The target is the protein disulfide isomerase PDI3 from Hexamita inflata, possibly a single domain of it: MIALVVSFSQVLDVTNNLGQEIKKNKYILVNYCDTKNKFCNILKPKYDELAVQMESSQFVIAFIDCSLNKDSCKNNEVNNYPTLNLYISGKLVEEYNFGPKEVVDIKKWLQAWDGKEL

The starting binder is a 122-residue nanobody: QVQLQESGGGLVQAGGSLRLSCAASGNTFNILTWGWYRQAPGKEREFVASIFNVDITFYADSVKGRFTISRDNAKNTVYLQMNSLKPEDTAVYYCAVKLLRGGATFKNNDYWGQGTQVTVSS

Predicted complex (target, then binder):
Amino acid sequence: MIALVVSFSQVLDVTNNLGQEIKKNKYILVNYCDTKNKFCNILKPKYDELAVQMESSQFVIAFIDCSLNKDSCKNNEVNNYPTLNLYISGKLVEEYNFGPKEVVDIKKWLQAWDGKEL
Amino acid sequence: QVQLQESGGGLVQAGGSLRLSCAASGNTFNILTWGWYRQAPGKEREFVASIFNVDITFYADSVKGRFTISRDNAKNTVYLQMNSLKPEDTAVYYCAVKLLRGGATFKNNDYWGQGTQVTVSS
């Protein structure tokens, strides 16, 4: 059997181009994290799986390492980690909070936004 | 600045129902998410239910099918309908909100009520 290798990352690293990717993509979820943060590390494998499950959707699943670009995270008013912000057409529309941080739950939330416009 | 007032708690027999309310007042623009939490004696505060701006709801497994969260945006009020109550539902129930803040201010936008006691007797 010939394995078809997909050579691109499922999670888009936006550490150095956050603003550009927010403007470019109609739907983008950004995981704001510091790689030294315990809860970020707990979330990471779930977030990676979310990206796999959302691969064929309109949603871009992205992350930023705020330890490598503190100004970008500060300018987006992120003051705790992890923070999951959904942007639609360049605008922050909702932060995922007060909910379980399992793949099925975050996916359910994103799918509720599918097809909505500002 | 937001102030939350819970009401509707009390004593009820197992199998009974209660409806909790939480009214928000003050600067209520941009309420993002409403949540209900509960804390039983000697236990950590635990998630019960939430309703997001996009009208999606989440429930803890222990209450799914028995509790329903809803809201009335005109009244800035969230509700928790609690049916088929069990003694293990006995707790102080807290209402919470998260505000969406744009612009230059970095502030904690989580606001909590003082809680309402729910006691479910055998």

The site runs from a target strand carrying Glu94 and Glu95, through the loop from Tyr96 to Pro100, into a helix presenting Asp105, Lys108, Trp109, Ala112 and Trp113. The nanobody's CDR loops and framework surround the target's Phe98, while CDR2 also reaches the helix. Numbering is sequential along each chain, not by an antibody scheme, and every change is to the binder. All structures and effects on binding are computed, not measured.

## Variant 1: Ser50→Arg and Leu100→Gln

Ser50, in CDR2, lies against the target's Phe98 and hydrogen-bonds to its backbone. Leu100, in CDR3, only grazes the target's Leu92 and Val93. There is reason to expect that these changes make binding much weaker. No reliable pose emerges. Arginine may be too large for the space beside Phe98, though neither change is tested alone.

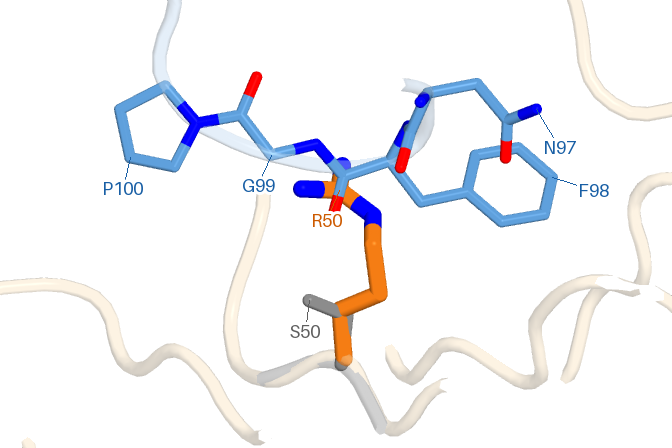
Ser50→Arg laid onto the earlier pose near the target's Asn97 to Pro100, with the old side chain gray, the new one orange and target residues blue. Dashes in these pictures mark polar contacts in a single prediction; only those that persist from model to model count as bonds in the text.

## Variant 2: Trp34→Val and Phe106→Arg

Trp34, in CDR1, brushes the target's Phe98, and Phe106, in CDR3, has no consistent contact. The pair is predicted to be indistinguishable from the running best. Val34 still brushes Phe98, Arg106 grazes the target's Glu77 and Asn79, and the binder's Asp110 meets Phe98. Both positions seem peripheral, but neither change is kept.

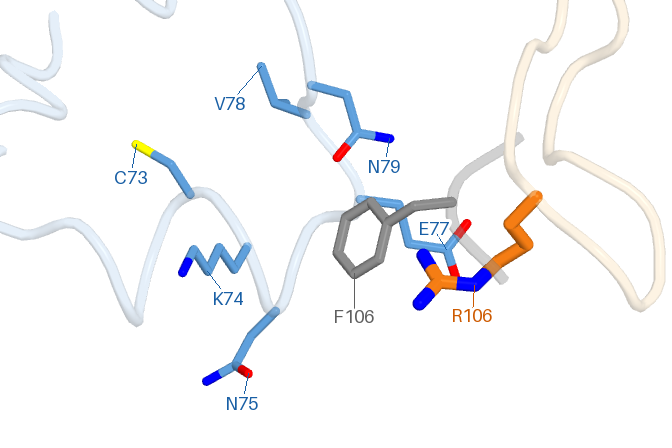
Phe106→Arg beside the target's Glu77 and Asn79.

## Variant 3: Phe52→Leu and Phe106→His

Phe52, in CDR2, nestles among the target's Glu94, Tyr96, Phe98 and Trp109, while Phe106 has no steady partner. The computed result is a decrease in binding, with no dependable pose. Position 52 is the likelier cause: leucine is hydrophobic but lacks a flat ring to set against these aromatics.

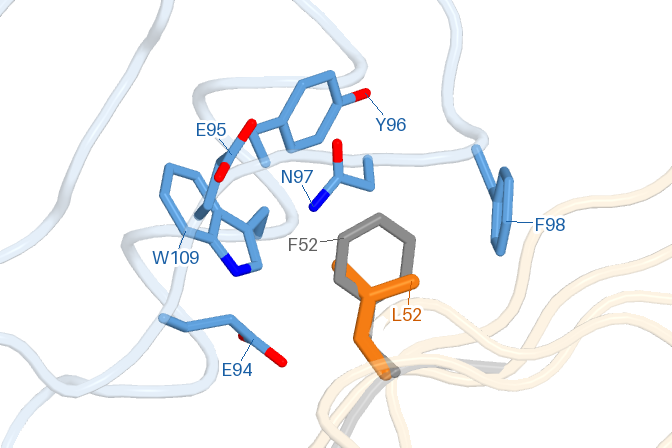
Phe52→Leu among the target's Glu94, Tyr96, Phe98 and Trp109.

## Variant 4: Phe52→Ile and Phe58→Tyr

Phe52 sits in that aromatic cluster, and Phe58, also in CDR2, rests against the target's Tyr96, Pro100, Asp105 and Lys108. Together the changes sharply lower the predicted affinity, and the binder cannot be placed reliably. Losing the ring at 52 may again matter, but the hydroxyl at 58 could contribute.

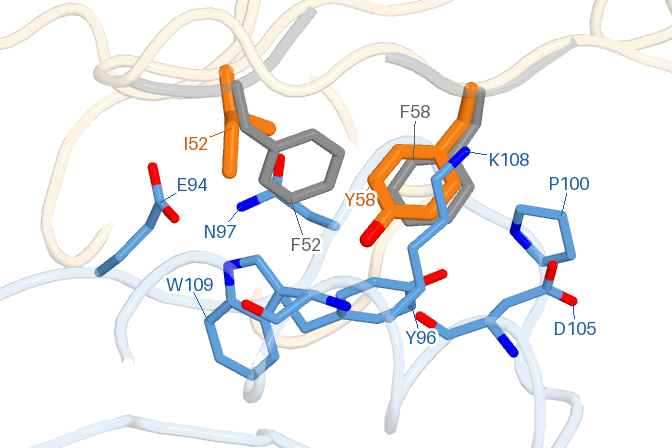
Phe58→Tyr and Phe52→Ile laid onto the earlier pose, by the target's Tyr96, Pro100, Lys108 and Trp109.

## Variant 5: Ser50→Thr

Ser50 contacts both the side chain and backbone of the target's Phe98. Against the running best, threonine is predicted to lose on binding, and its pose is uncertain. Since the hydroxyl is retained, the likely trouble is that even an extra methyl crowds this spot.

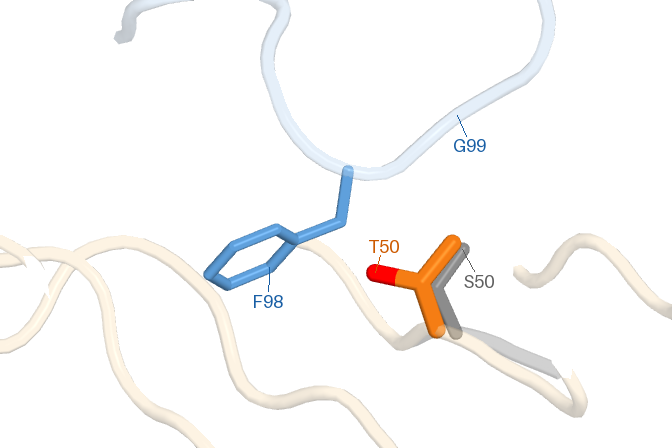
Ser50→Thr next to the target's Phe98 and Gly99.

## Variant 6: Val54→Asn and Phe106→Thr

Val54, in CDR2, leans on the target's Ala112, Trp113 and Lys116, while Phe106 makes no lasting contact. These changes are expected to make the nanobody bind worse. Asn54 only skims those residues and Trp109, and Thr106 finds no partner. A polar amide probably suits this largely nonpolar patch less well than valine.

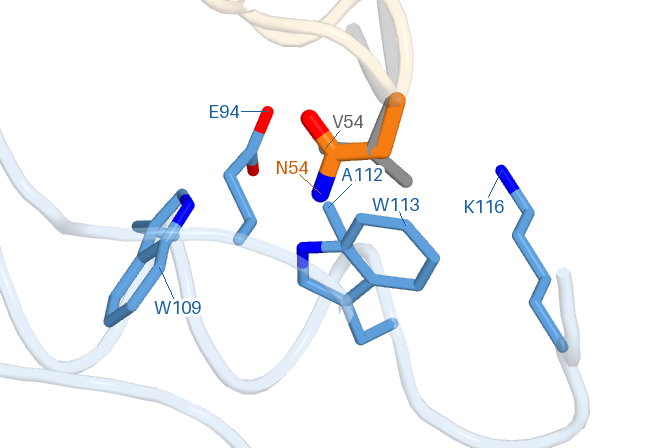
Val54→Asn facing the target's Trp109, Ala112, Trp113 and Lys116.

## Variant 7: Thr33→Ser and Phe106→Arg

Thr33, in CDR1, presses against the target's Phe98, and Phe106 is again without a partner. There is reason to expect binding that is neither stronger nor weaker. Ser33 trades the Phe98 contact for a hydrogen bond to the target's Asn97, and Arg106 makes a backbone hydrogen bond with the target's Asn79. The new bonds may merely offset the lost packing, and the running best stands.

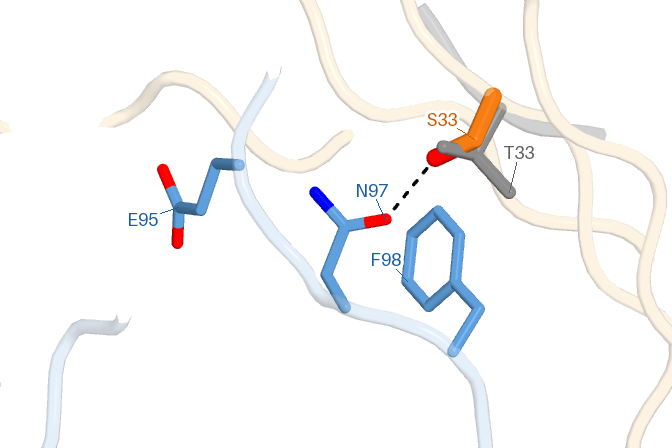
Thr33→Ser near the target's Glu95, Asn97 and Phe98.

## Variant 8: Phe52→Asn and Thr57→Ser

Phe52 lies between the target's Phe98 and Trp109, and Thr57, in CDR2, hydrogen-bonds through its backbone to the target's Lys108. This pair is predicted to bind far more loosely, and no trustworthy pose results. Serine could keep a backbone bond, so suspicion falls on the small, polar asparagine replacing the ring.

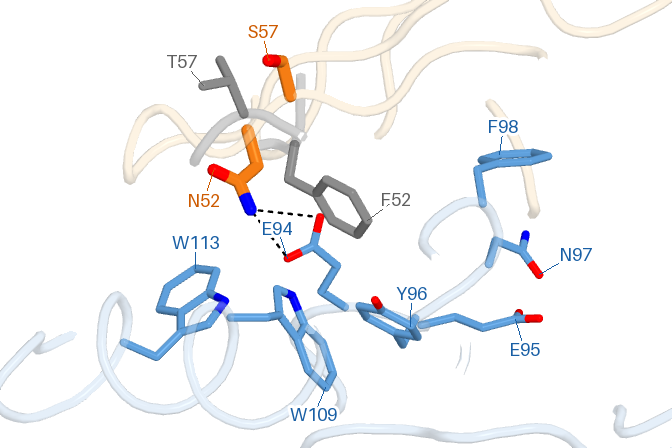
Phe52→Asn and Thr57→Ser, with the target's Tyr96, Phe98, Trp109 and Trp113.

## Variant 9: Thr33→Gln and Ser50→Val

Both old residues touch the target's Phe98, and Ser50 also bonds to its backbone. Computed binding decreases. Both replacements still touch Phe98, Gln33 bonds to the target's Glu95 backbone, and the binder's Arg101 engages the target's Glu77 and Glu95. However, valine cannot make serine's hydrogen bond, the binder's Phe47 and Ala96 leave Phe98, and Thr57 loses its bond to Lys108. The added bulk plausibly unsettles the fit around Phe98.

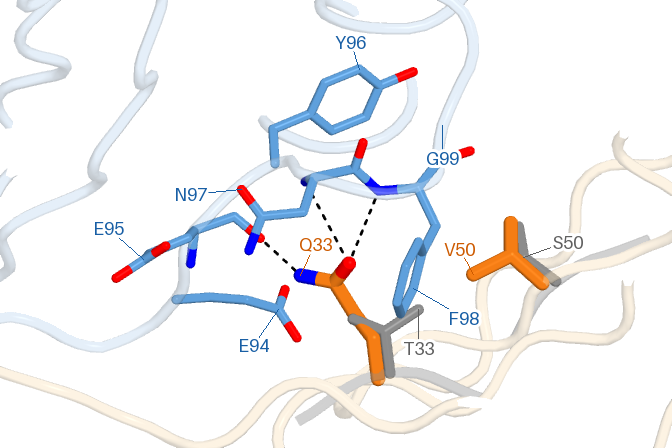
Thr33→Gln and Ser50→Val along the target's Glu94 to Gly99.

## Variant 10: Gly35→Asn and Val97→Pro

Gly35, in CDR1, and Val97, in CDR3, each make only glancing contact with the target's Phe98. The changes greatly decrease the modelled affinity and leave no credible pose. Such light contacts do not explain the loss. Asparagine might crowd Phe98, or proline might distort the base of CDR3.

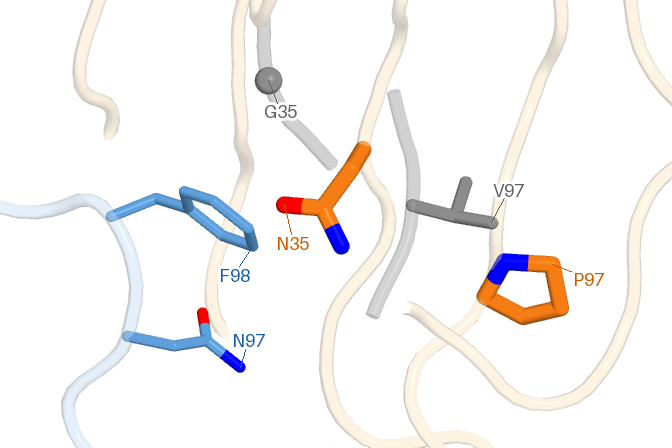
Gly35→Asn and Val97→Pro near the target's Asn97 and Phe98.

## Variant 11: Phe52→Tyr and Phe106→Thr

Phe52 contacts the target's Glu94, Tyr96, Phe98 and Trp109, while Phe106 has no steady contact. This variant is predicted to win on binding, and it becomes the running best with both changes. Tyr52 preserves the ring's contacts and adds hydrogen bonds to the backbone of the target's Asn97 and Phe98. The binder's Arg101 also gains a backbone bond to the target's Glu77 and a salt bridge with Glu95. Thr106 remains unengaged, so tyrosine is the likelier source of the gain, though it is not isolated.

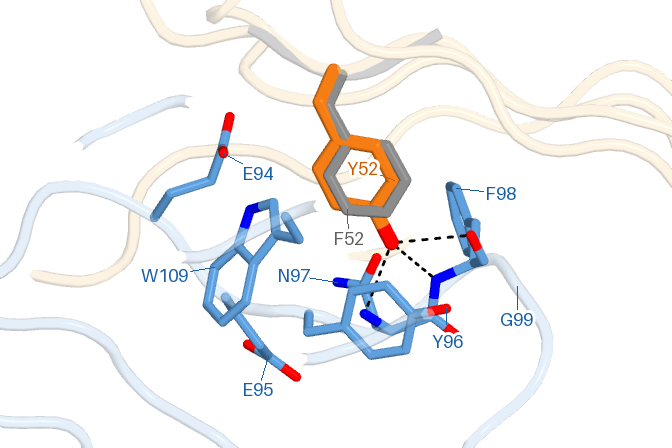
Phe52→Tyr among the target's Glu94, Tyr96, Asn97, Phe98 and Trp109.

## Variant 12: Gly103→Pro

Gly103, in CDR3, now just brushes the target's Glu77. Proline is expected to make the nanobody bind worse. It brushes Glu77 too, and the binder's Arg101 settles against that glutamate, so the contacts offer no explanation. Perhaps the loop needs glycine's backbone freedom here.

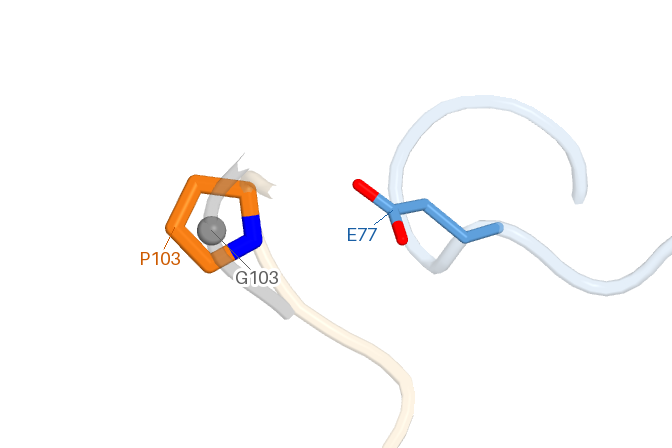
Gly103→Pro beside the target's Glu77.

## Variant 13: Val54→Asn

Val54 still rests against the target's Ala112, Trp113 and Lys116, and this time it changes alone. There is reason to expect much weaker binding. Asn54 only grazes the target's Glu94, Ala112 and Trp113, and the binder's Tyr52 loses its packing with Phe98. In this pose, valine's hydrophobic contact seems to help seat CDR2.

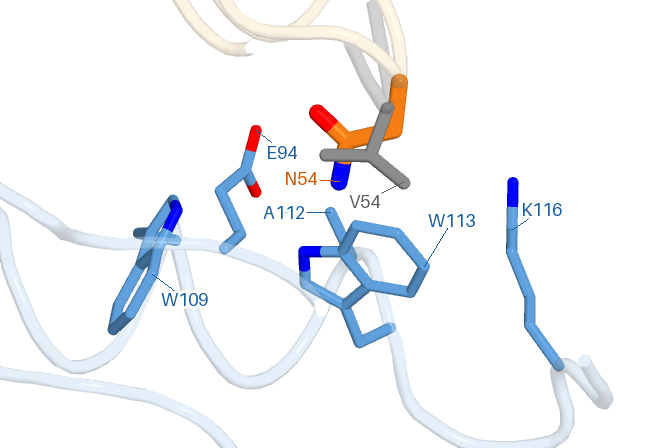
Val54→Asn near the target's Glu94, Ala112, Trp113 and Lys116.

## Variant 14: Asn53→Asp and Gly102→Asp

Asn53, in CDR2, makes a backbone hydrogen bond with the target's Glu94, and Gly102, in CDR3, skims the target's Glu77. The pair is predicted to be looser than the running best. The hydrogen bond disappears, and each aspartate makes only faint contact with its neighbouring glutamate. Repulsion between like charges is a reasonable explanation at either position.

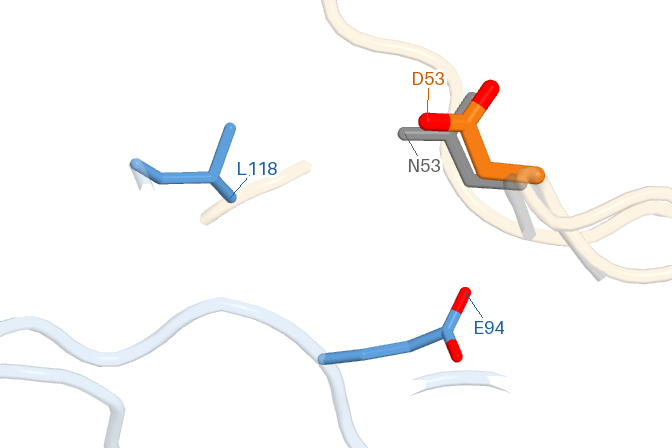
Asn53→Asp with the target's Glu94 and Leu118.

## Variant 15: Thr33→Ala and Arg101→Pro

Thr33 touches the target's Phe98. Arg101, in CDR3, bonds to the target's Glu77 backbone, lies against Leu92 and forms a salt bridge with Glu95. Computed binding shows a large increase, and both changes pass into the new running best.

The pose shifts. Ala33 keeps its contact with Phe98, while Pro101 gives up arginine's interactions and rests on the target's Val93. The binder's Tyr52 leaves Tyr96 and exchanges its backbone hydrogen bonds for a bond to the target's Glu94. The binder's Tyr37 now bonds to the target's Asn97 backbone, and Phe58 reaches the target's Gly99. A smaller residue at 33 and a stiffer CDR3 may allow a better seating, but their contributions cannot be separated.

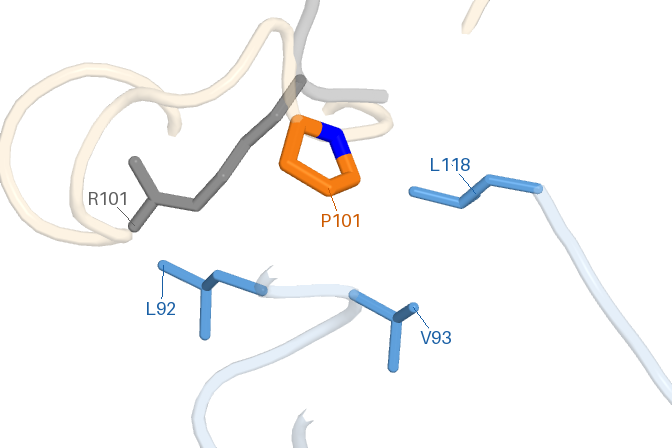
Arg101→Pro by the target's Leu92, Val93 and Leu118, with the old binder laid onto the new pose.

## Variant 16: Val54→Asn

In the shifted pose, Val54 has no consistent contact with the target. The change increases the predicted affinity and is kept. Asn54 only brushes the target's Ala112, too little to explain the gain. Presumably valine now has no packing to lose, and a polar side chain suits a more exposed position.

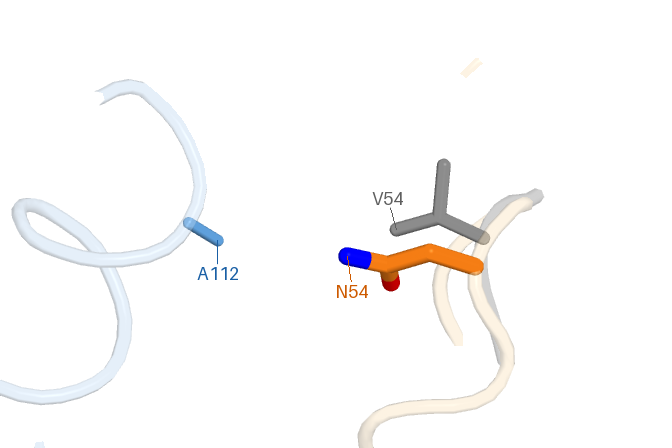
Val54→Asn near the target's Ala112.

## The final design

The best design overall is variant 16, which carries Thr33→Ala, Phe52→Tyr, Val54→Asn, Arg101→Pro and Phe106→Thr. Its interface is modelled with confidence, and it is predicted to bind far better than the start.

Its sequence is: QVQLQESGGGLVQAGGSLRLSCAASGNTFNILAWGWYRQAPGKEREFVASIYNNDITFYADSVKGRFTISRDNAKNTVYLQMNSLKPEDTAVYYCAVKLLPGGATTKNNDYWGQGTQVTVSS

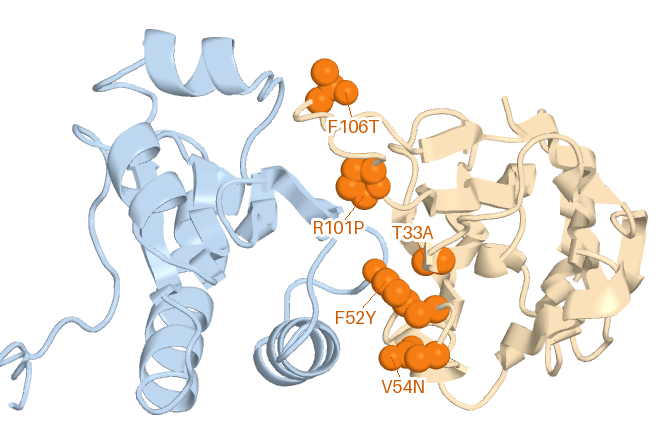
The final complex, with the target pale blue, the binder pale orange and side chains that differ from the start as orange spheres.

## What the target wants

The predictions favor a close fit around the target's Phe98, with small binder residues at 33 and 50 and aromatic ones at 37, 47 and 52. Serine is preferred at 50, and tyrosine at 52, where it joins ring packing to hydrogen bonding. Every variant that enlarges 50 or removes the ring at 52 fares worse.

Around that centre, the binder's Phe58 and the backbone of Thr57 hold the target's helix, and Pro101 covers the target's Val93 and Leu118. The binder's Lys98, Lys107 and Asp110 supply polar partners for the target's Glu95 and Asn97, though these are never varied. Position 106 appears tolerant.

The predictions disfavor acidic residues facing the target's Glu77 and Glu94, proline at binder position 103, and asparagine at 35 paired with proline at 97. At 54 the preference follows the pose: valine while it lies against the helix, asparagine once that contact is gone.